# Side-chain requirements of a minibinder for a WXG100 protein

The target is a bacterial protein, a WXG100 family type VII secretion target.

Target sequence: MATRVERGGIEECVKKINSAIEQLTSAATEINSSMDELPNYWEGAAYDNARSTYEEEYQTLLTTTVPEAVGNFRDYINQCMEKIIEIDEQLAGN

Starting binder: LEEEKKDLREDIKAFIEFLEAIIKAYKRLKEFIKLLKKDASKGSSIPDEARPLLPPFDDSYDKLIDAVEDIISTLEFLLEYLKKI

In silico complex, binder last:
Amino acid sequence: MATRVERGGIEECVKKINSAIEQLTSAATEINSSMDELPNYWEGAAYDNARSTYEEEYQTLLTTTVPEAVGNFRDYINQCMEKIIEIDEQLAGN
Amino acid sequence: LEEEKKDLREDIKAFIEFLEAIIKAYKRLKEFIKLLKKDASKGSSIPDEARPLLPPFDDSYDKLIDAVEDIISTLEFLLEYLKKI
Repeated sequence: MATRVERGGIEECVKKINSAIEQLTSAATEINSSMDELPNYWEGAAYDNARSTYEEEYQTLLTTTVPEAVGNFRDYINQCMEKIIEIDEQLAGN
Repeated sequence: LEEEKKDLREDIKAFIEFLEAIIKAYKRLKEFIKLLKKDASKGSSIPDEARPLLPPFDDSYDKLIDAVEDIISTLEFLLEYLKKI
């Protein structure tokens, strides 16, 4: 496994992950804003049930759990690759 | 070195499984929004006081569905990329 080629692939993976986080955050904001606007126009038990379902199952997942998990994984991959490259260079005598 | 490369690949595999579960959850959210839109379109299960608000909200349902589809597509793209590593 060529370490230089692997480094380029991981750097591109990090870029794609960062782009994904931006897209996820933007979409989550749009979804939250739309769900927050419903009480201005819609009231009653049907709305309360729909809002509760959204809050219980999806809101935290959209805004927090997924963006944080993806970002933490990005940081982890960077750290692992840097360690692998460092060890590989030491073994090759660089 | 080989052990650390193996550990990384195993951790990537575990994250792929996590992403697959998240994609399923967002697909369920998309179906939930489609059901809300369908109910609003029928009007028979919606209180009379809420009906005047539904037509302006139809575009909002489509935007919600599009936003969830964007999330799913983004995660599926990331998933396919991670499988190549």

All structures and changes in binding described here are computed predictions, not measurements.

## 1. F15→H + F57→T

In the starting binder, the first baseline, F15 rests against target V70 and F73, and F57 against target L38. Predicted affinity decreases, and the candidate cannot be placed reliably. Two more polar side chains probably suit these hydrophobic patches poorly.

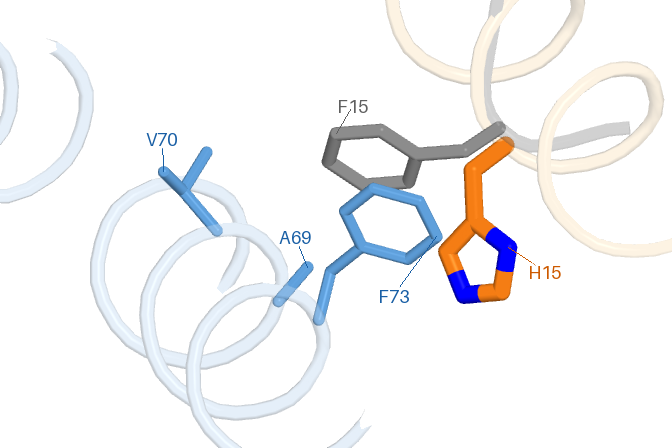
F15→H overlaid on the baseline pose, with the old side chain gray, the new one orange, and target A69, V70 and F73 blue. Dashes in these pictures mark polar contacts in a single prediction; the text follows the consensus of the predictions, so the two can differ.

## 2. L78→I + Y81→K

Binder L78 touches target I17, while Y81 lies along target E12, C13 and K16 and hydrogen-bonds to the G9 and C13 backbone. Predicted affinity is essentially unchanged, so the baseline stays. The isoleucine adds target A20, and the lysine forms a salt bridge with target E12, perhaps offsetting the lost hydrogen bonds.

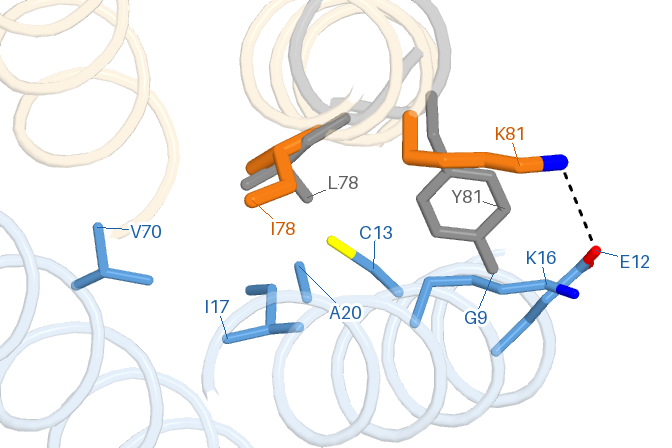
L78→I + Y81→K near target E12, C13, I17 and A20.

## 3. F18→Y + A50→G

Binder F18 covers target A69, and binder A50 has no steady partner. The modelled interface improves, and both mutations are kept. The tyrosine retains the ring contact, while the glycine brushes target E43 and G44. A more flexible loop may help, though neither mutation is tested alone.

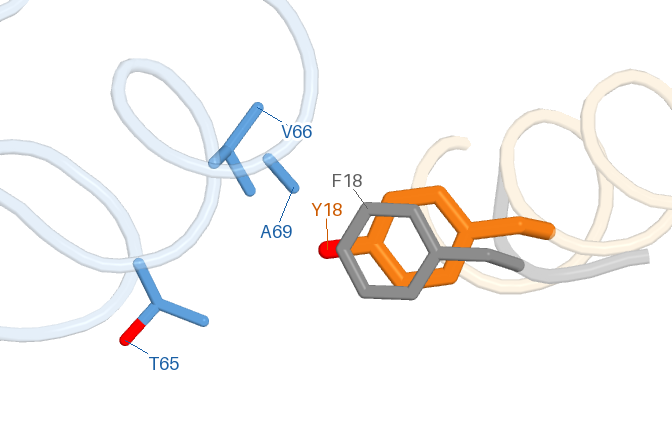
F18→Y beside target T65, V66 and A69.

## 4. A25→I + S60→N + I85→M

Binder A25 scarcely reaches target Y58 and L61, S60 lacks a steady contact, and I85 meets target C13. The set is predicted to boost binding and joins the baseline. Binder I25 now sits against both its neighbours, plausibly filling a hydrophobic gap. The asparagine grazes target E37, and the methionine keeps C13.

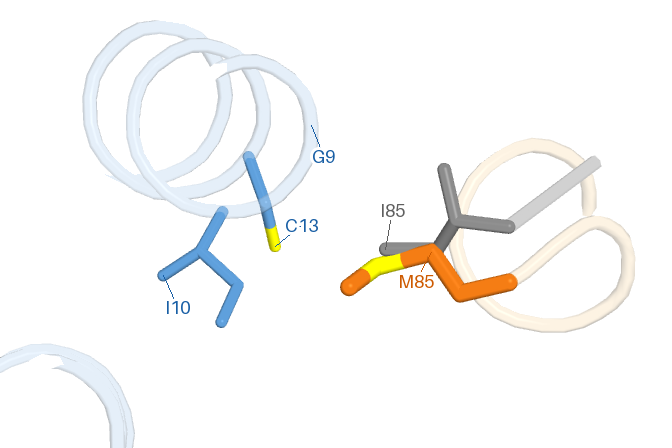
I85→M beside target G9, I10 and C13.

## 5. L1→T + L78→F

Binder L1 contacts target I84, I87 and L91, and L78 contacts target I17. Predicted affinity decreases sharply, with no dependable pose. Threonine may cover the hydrophobic patch poorly, or the phenylalanine ring may crowd a leucine-sized site.

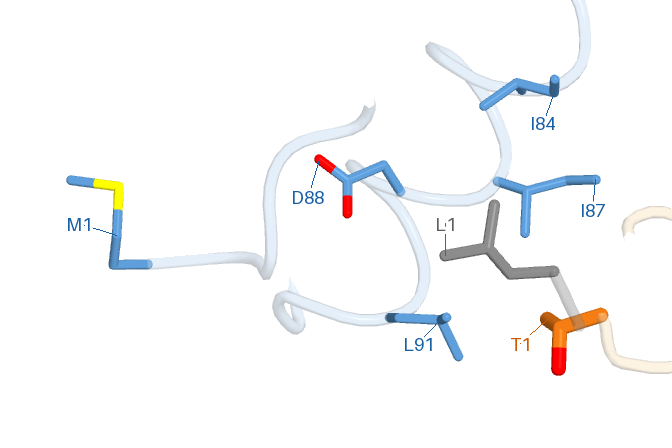
L1→T near target I84, I87 and L91.

## 6. E49→Q + K63→M + L64→F

Binder E49 has no steady partner, K63 skims target E30, and L64 nestles among target I31, S34 and M35. The modelled interface deteriorates greatly. All three positions keep their contact patterns, which leaves the loss unexplained, although the bulkier ring might strain the fit.

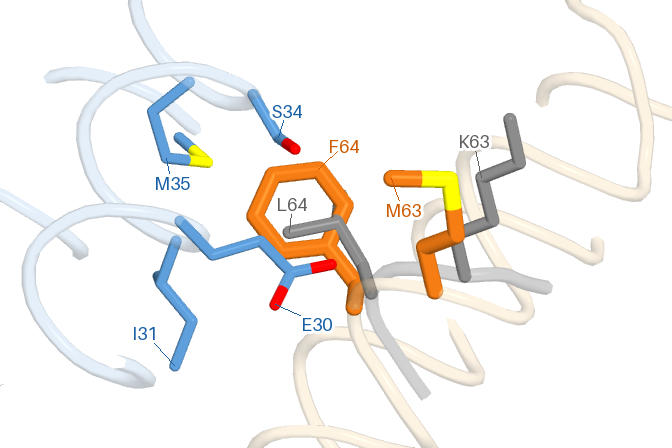
K63→M + L64→F against target E30, I31, S34 and M35.

## 7. E4→R + F15→S + F32→I

Binder E4 touches target I87, F15 covers target V70 and F73, and F32 spans target A50, T53, Y54 and Y58. This candidate is far less likely to bind, by the model, and its placement is uncertain. Removing two interface rings is a plausible cause, though the charge reversal may contribute.

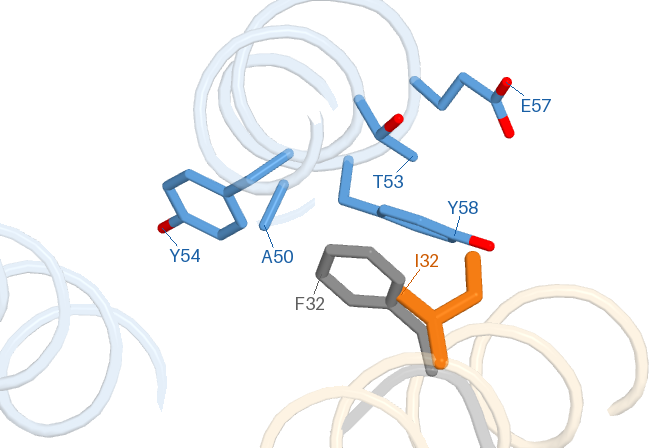
F32→I overlaid on the baseline pose near target A50, T53, Y54 and Y58.

## 8. L1→Q + L29→F

Binder L1 lies on target I84, I87 and L91, and L29 on target Y58. The pair is predicted to impair binding. The glutamine keeps only I87. The phenylalanine adds target I31, Y54 and L62, but binder F57 loses target E37 and L38, suggesting that local gains disturb packing elsewhere.

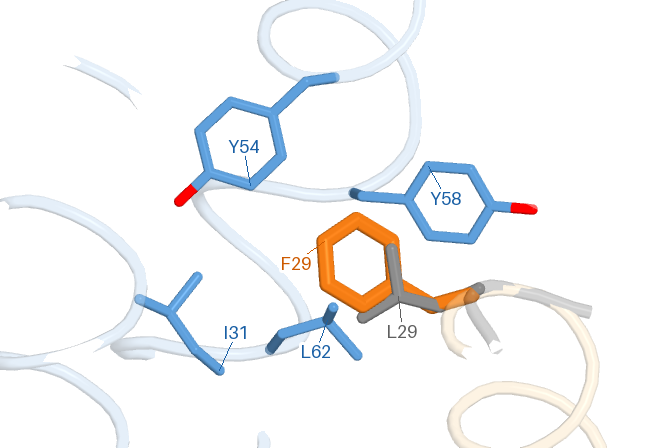
L29→F among target I31, Y54, Y58 and L62.

## 9. F57→Y + M85→F

Binder F57 contacts target E37, L38 and Y41, and M85 contacts target C13. Predicted affinity decreases. The tyrosine retains only Y41, while the new terminal ring adds target G9 and I10. Either the added hydroxyl or the terminal bulk may be hard to accommodate.

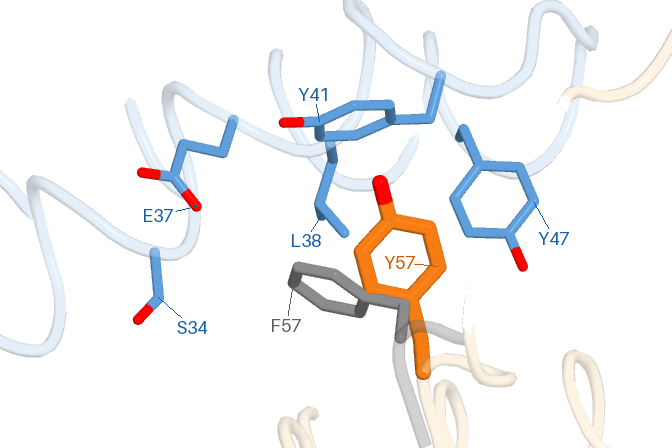
F57→Y near target E37, L38 and Y41.

## 10. T74→S + Y81→R

Binder T74 touches target A20 and hydrogen-bonds to target Q23. Binder Y81 lies along target E12, C13 and K16, bonding to the G9 backbone. The mutations are predicted to diminish binding severely, and no reliable pose emerges. Since lysine is tolerated at binder position 81, losing the ring seems an insufficient explanation. Threonine's methyl group or arginine's shape may matter.

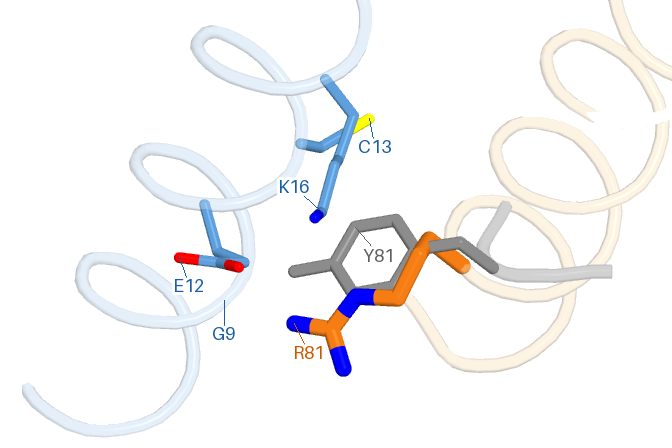
Y81→R near target G9, E12, C13 and K16.

## 11. L1→F + E20→K + P52→R

Binder L1 meets target I84, I87 and L91, E20 has no steady partner, and P52 rests on target Y41 and W42. The modelled interface deteriorates. The phenylalanine keeps I84 and I87, but neither basic residue engages the target steadily. Reduced packing at the terminus or loop may be responsible.

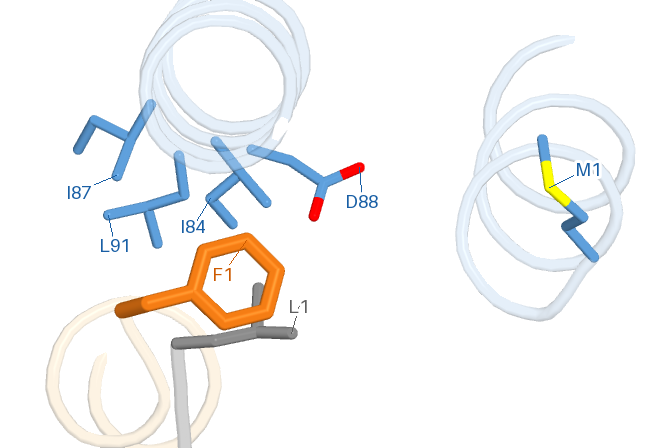
L1→F beside target I84, I87 and L91.

## 12. L29→V + V68→T

Binder L29 touches target Y58, and V68 touches target I31. Predicted affinity decreases steeply, leaving no trustworthy pose. Valine shortens one side chain and threonine brings a hydroxyl to a nonpolar contact, so either could weaken the hydrophobic centre.

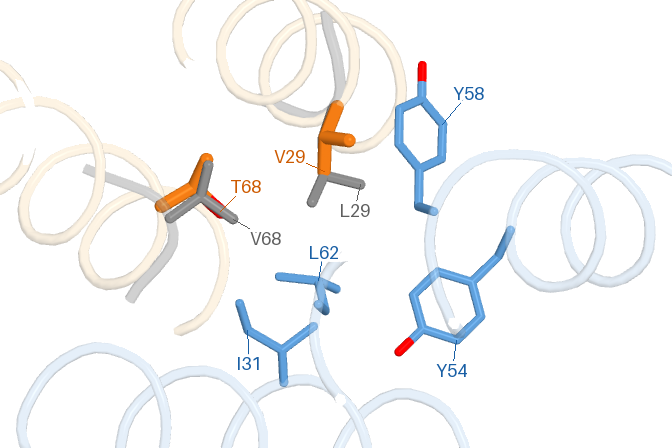
L29→V + V68→T overlaid on the baseline pose near target I31, Y54, Y58 and L62.

## 13. I12→F + P52→Y + A67→N

Binder I12 contacts target F73 and I77, P52 contacts target Y41 and W42, and A67 contacts target I31. Predicted affinity increases, and all three mutations are carried forward. The phenylalanine additionally reaches target C13 and the asparagine target E30, while the tyrosine has no steady partner here. Bridging two target helices with one ring may explain part of the gain.

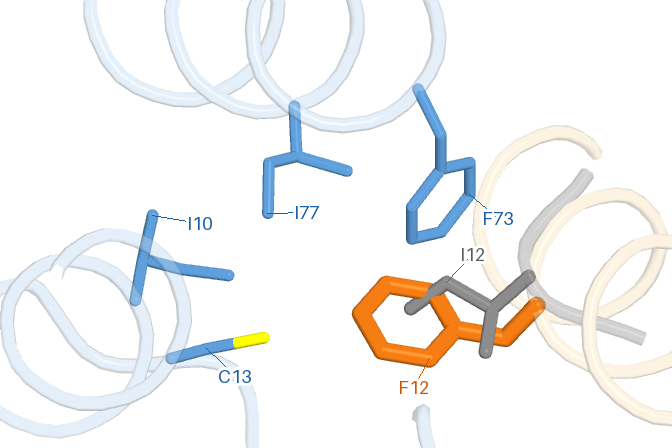
I12→F among target I10, C13, F73 and I77.

## 14. L1→M + D11→G

Binder L1 now touches only target I87, while D11 leans on and hydrogen-bonds to target Y76. The candidate is more likely to bind, by the model, and becomes the baseline. The methionine spans target I84, I87 and D88. The glycine makes little contact, but a backbone hydrogen bond now links binder D7 with target Y76. Methionine's flexible reach and extra room for the target ring could both contribute.

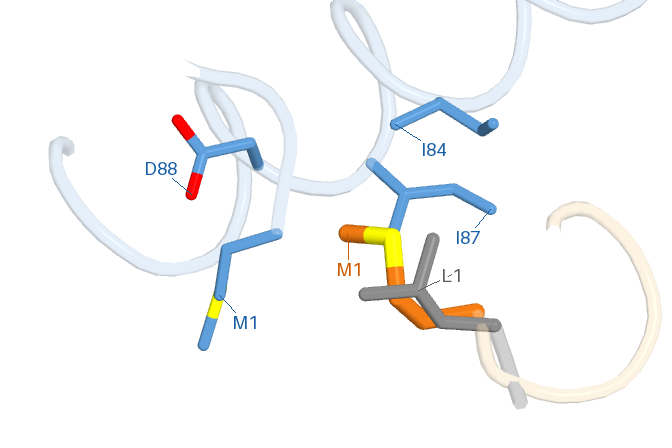
L1→M beside target I84, I87 and D88.

## 15. G50→L + L78→I

Binder G50 lightly brushes the target from W42 to A46, and L78 sits on target I17. The pair is predicted to impair binding strongly. The new leucine makes no steady contact, and the isoleucine shifts to target K16 and A20. Because candidate 2 tolerates L78→I, suspicion falls on losing the flexible glycine, although the backgrounds differ.

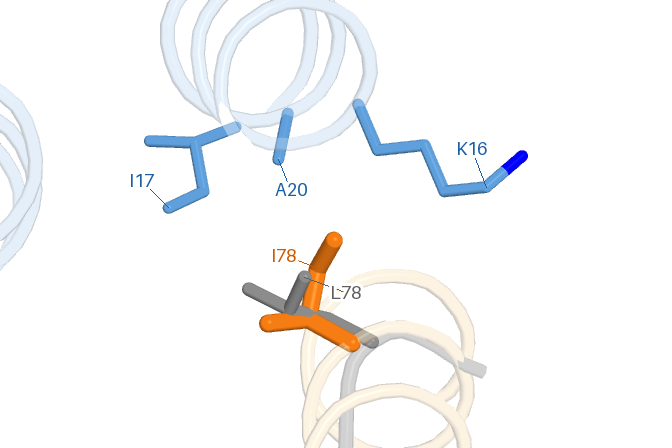
L78→I beside target K16, I17 and A20.

## 16. G43→E + L53→I + Y81→H

Binder G43 lacks a steady partner, L53 touches target E43 and shares a backbone hydrogen bond with target Y41, and Y81 covers target C13 and K16. Predicted binding holds about level, and the baseline stands. The glutamate hydrogen-bonds to target W42, possibly compensating as the isoleucine disengages and the histidine keeps only K16.

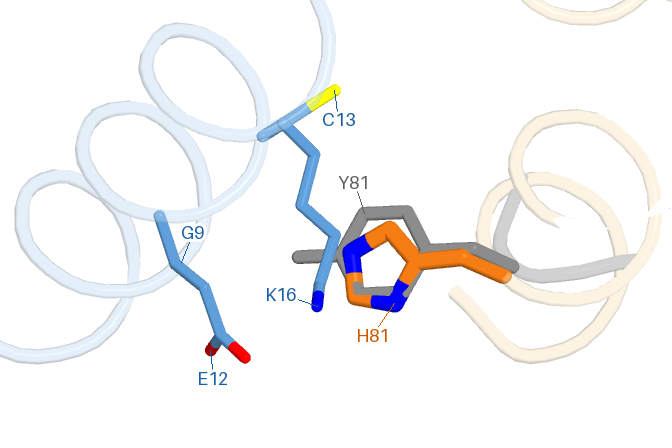
Y81→H near target G9, E12, C13 and K16.

## 17. E49→R + Y52→L + F57→P

Binder E49 grazes target A46, Y52 now rests on target W42, and F57 meets target Y41. The modelled interface is neither clearly better nor worse, so the mutations are not kept. The proline retains Y41, while the other two make no steady contact. New packing of binder F32 on target Y54 and binder N67 on target A27 may balance the losses.

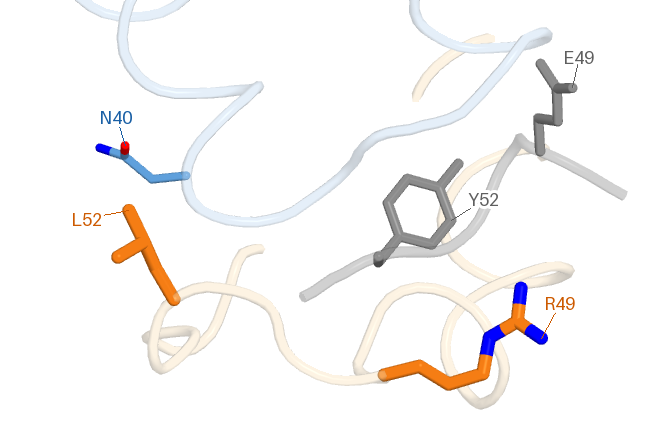
E49→R + Y52→L near target N40, with the baseline binder overlaid on the new pose.

## The final design and what the predictions favor

Candidate 14 is the best design, with far higher predicted affinity than the start. It carries L1→M + D11→G + I12→F + F18→Y + A25→I + A50→G + P52→Y + S60→N + A67→N + I85→M.

Final binder: MEEEKKDLREGFKAFIEYLEAIIKIYKRLKEFIKLLKKDASKGSSIPDEGRYLLPPFDDNYDKLIDNVEDIISTLEFLLEYLKKM

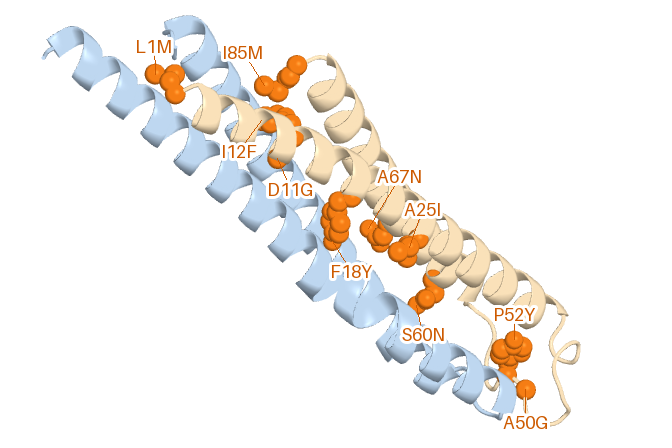
The final complex, with the target pale blue, the binder pale orange and the mutated side chains as orange spheres.

The predictions favor a long hydrophobic face across both binder helices, although grouped mutations make each positional preference an inference. On the first helix, they favor aromatic rings at 12 and 15 around target F73, at 18 over target A69, and at 32 beside target A50 and T53. Aliphatic I25 and L29 suit target Y58, and an N-terminal methionine suits target I84 and I87.

On the second helix, the model favors binder L64 and V68 against target I31, T74 bonded to target Q23, and L78 against target I17. Glycine appears useful at binder loop position 50, whereas positions 52, 57 and 81 each accept some quite different side chains.

The mutations to avoid, by the model, are polar replacements at binder positions 1, 15 and 68, shortening at 29, and phenylalanine in place of leucine at 1, 29, 64 or 78. Added bulk appears helpful where there is room to fill, as at 12 and 25.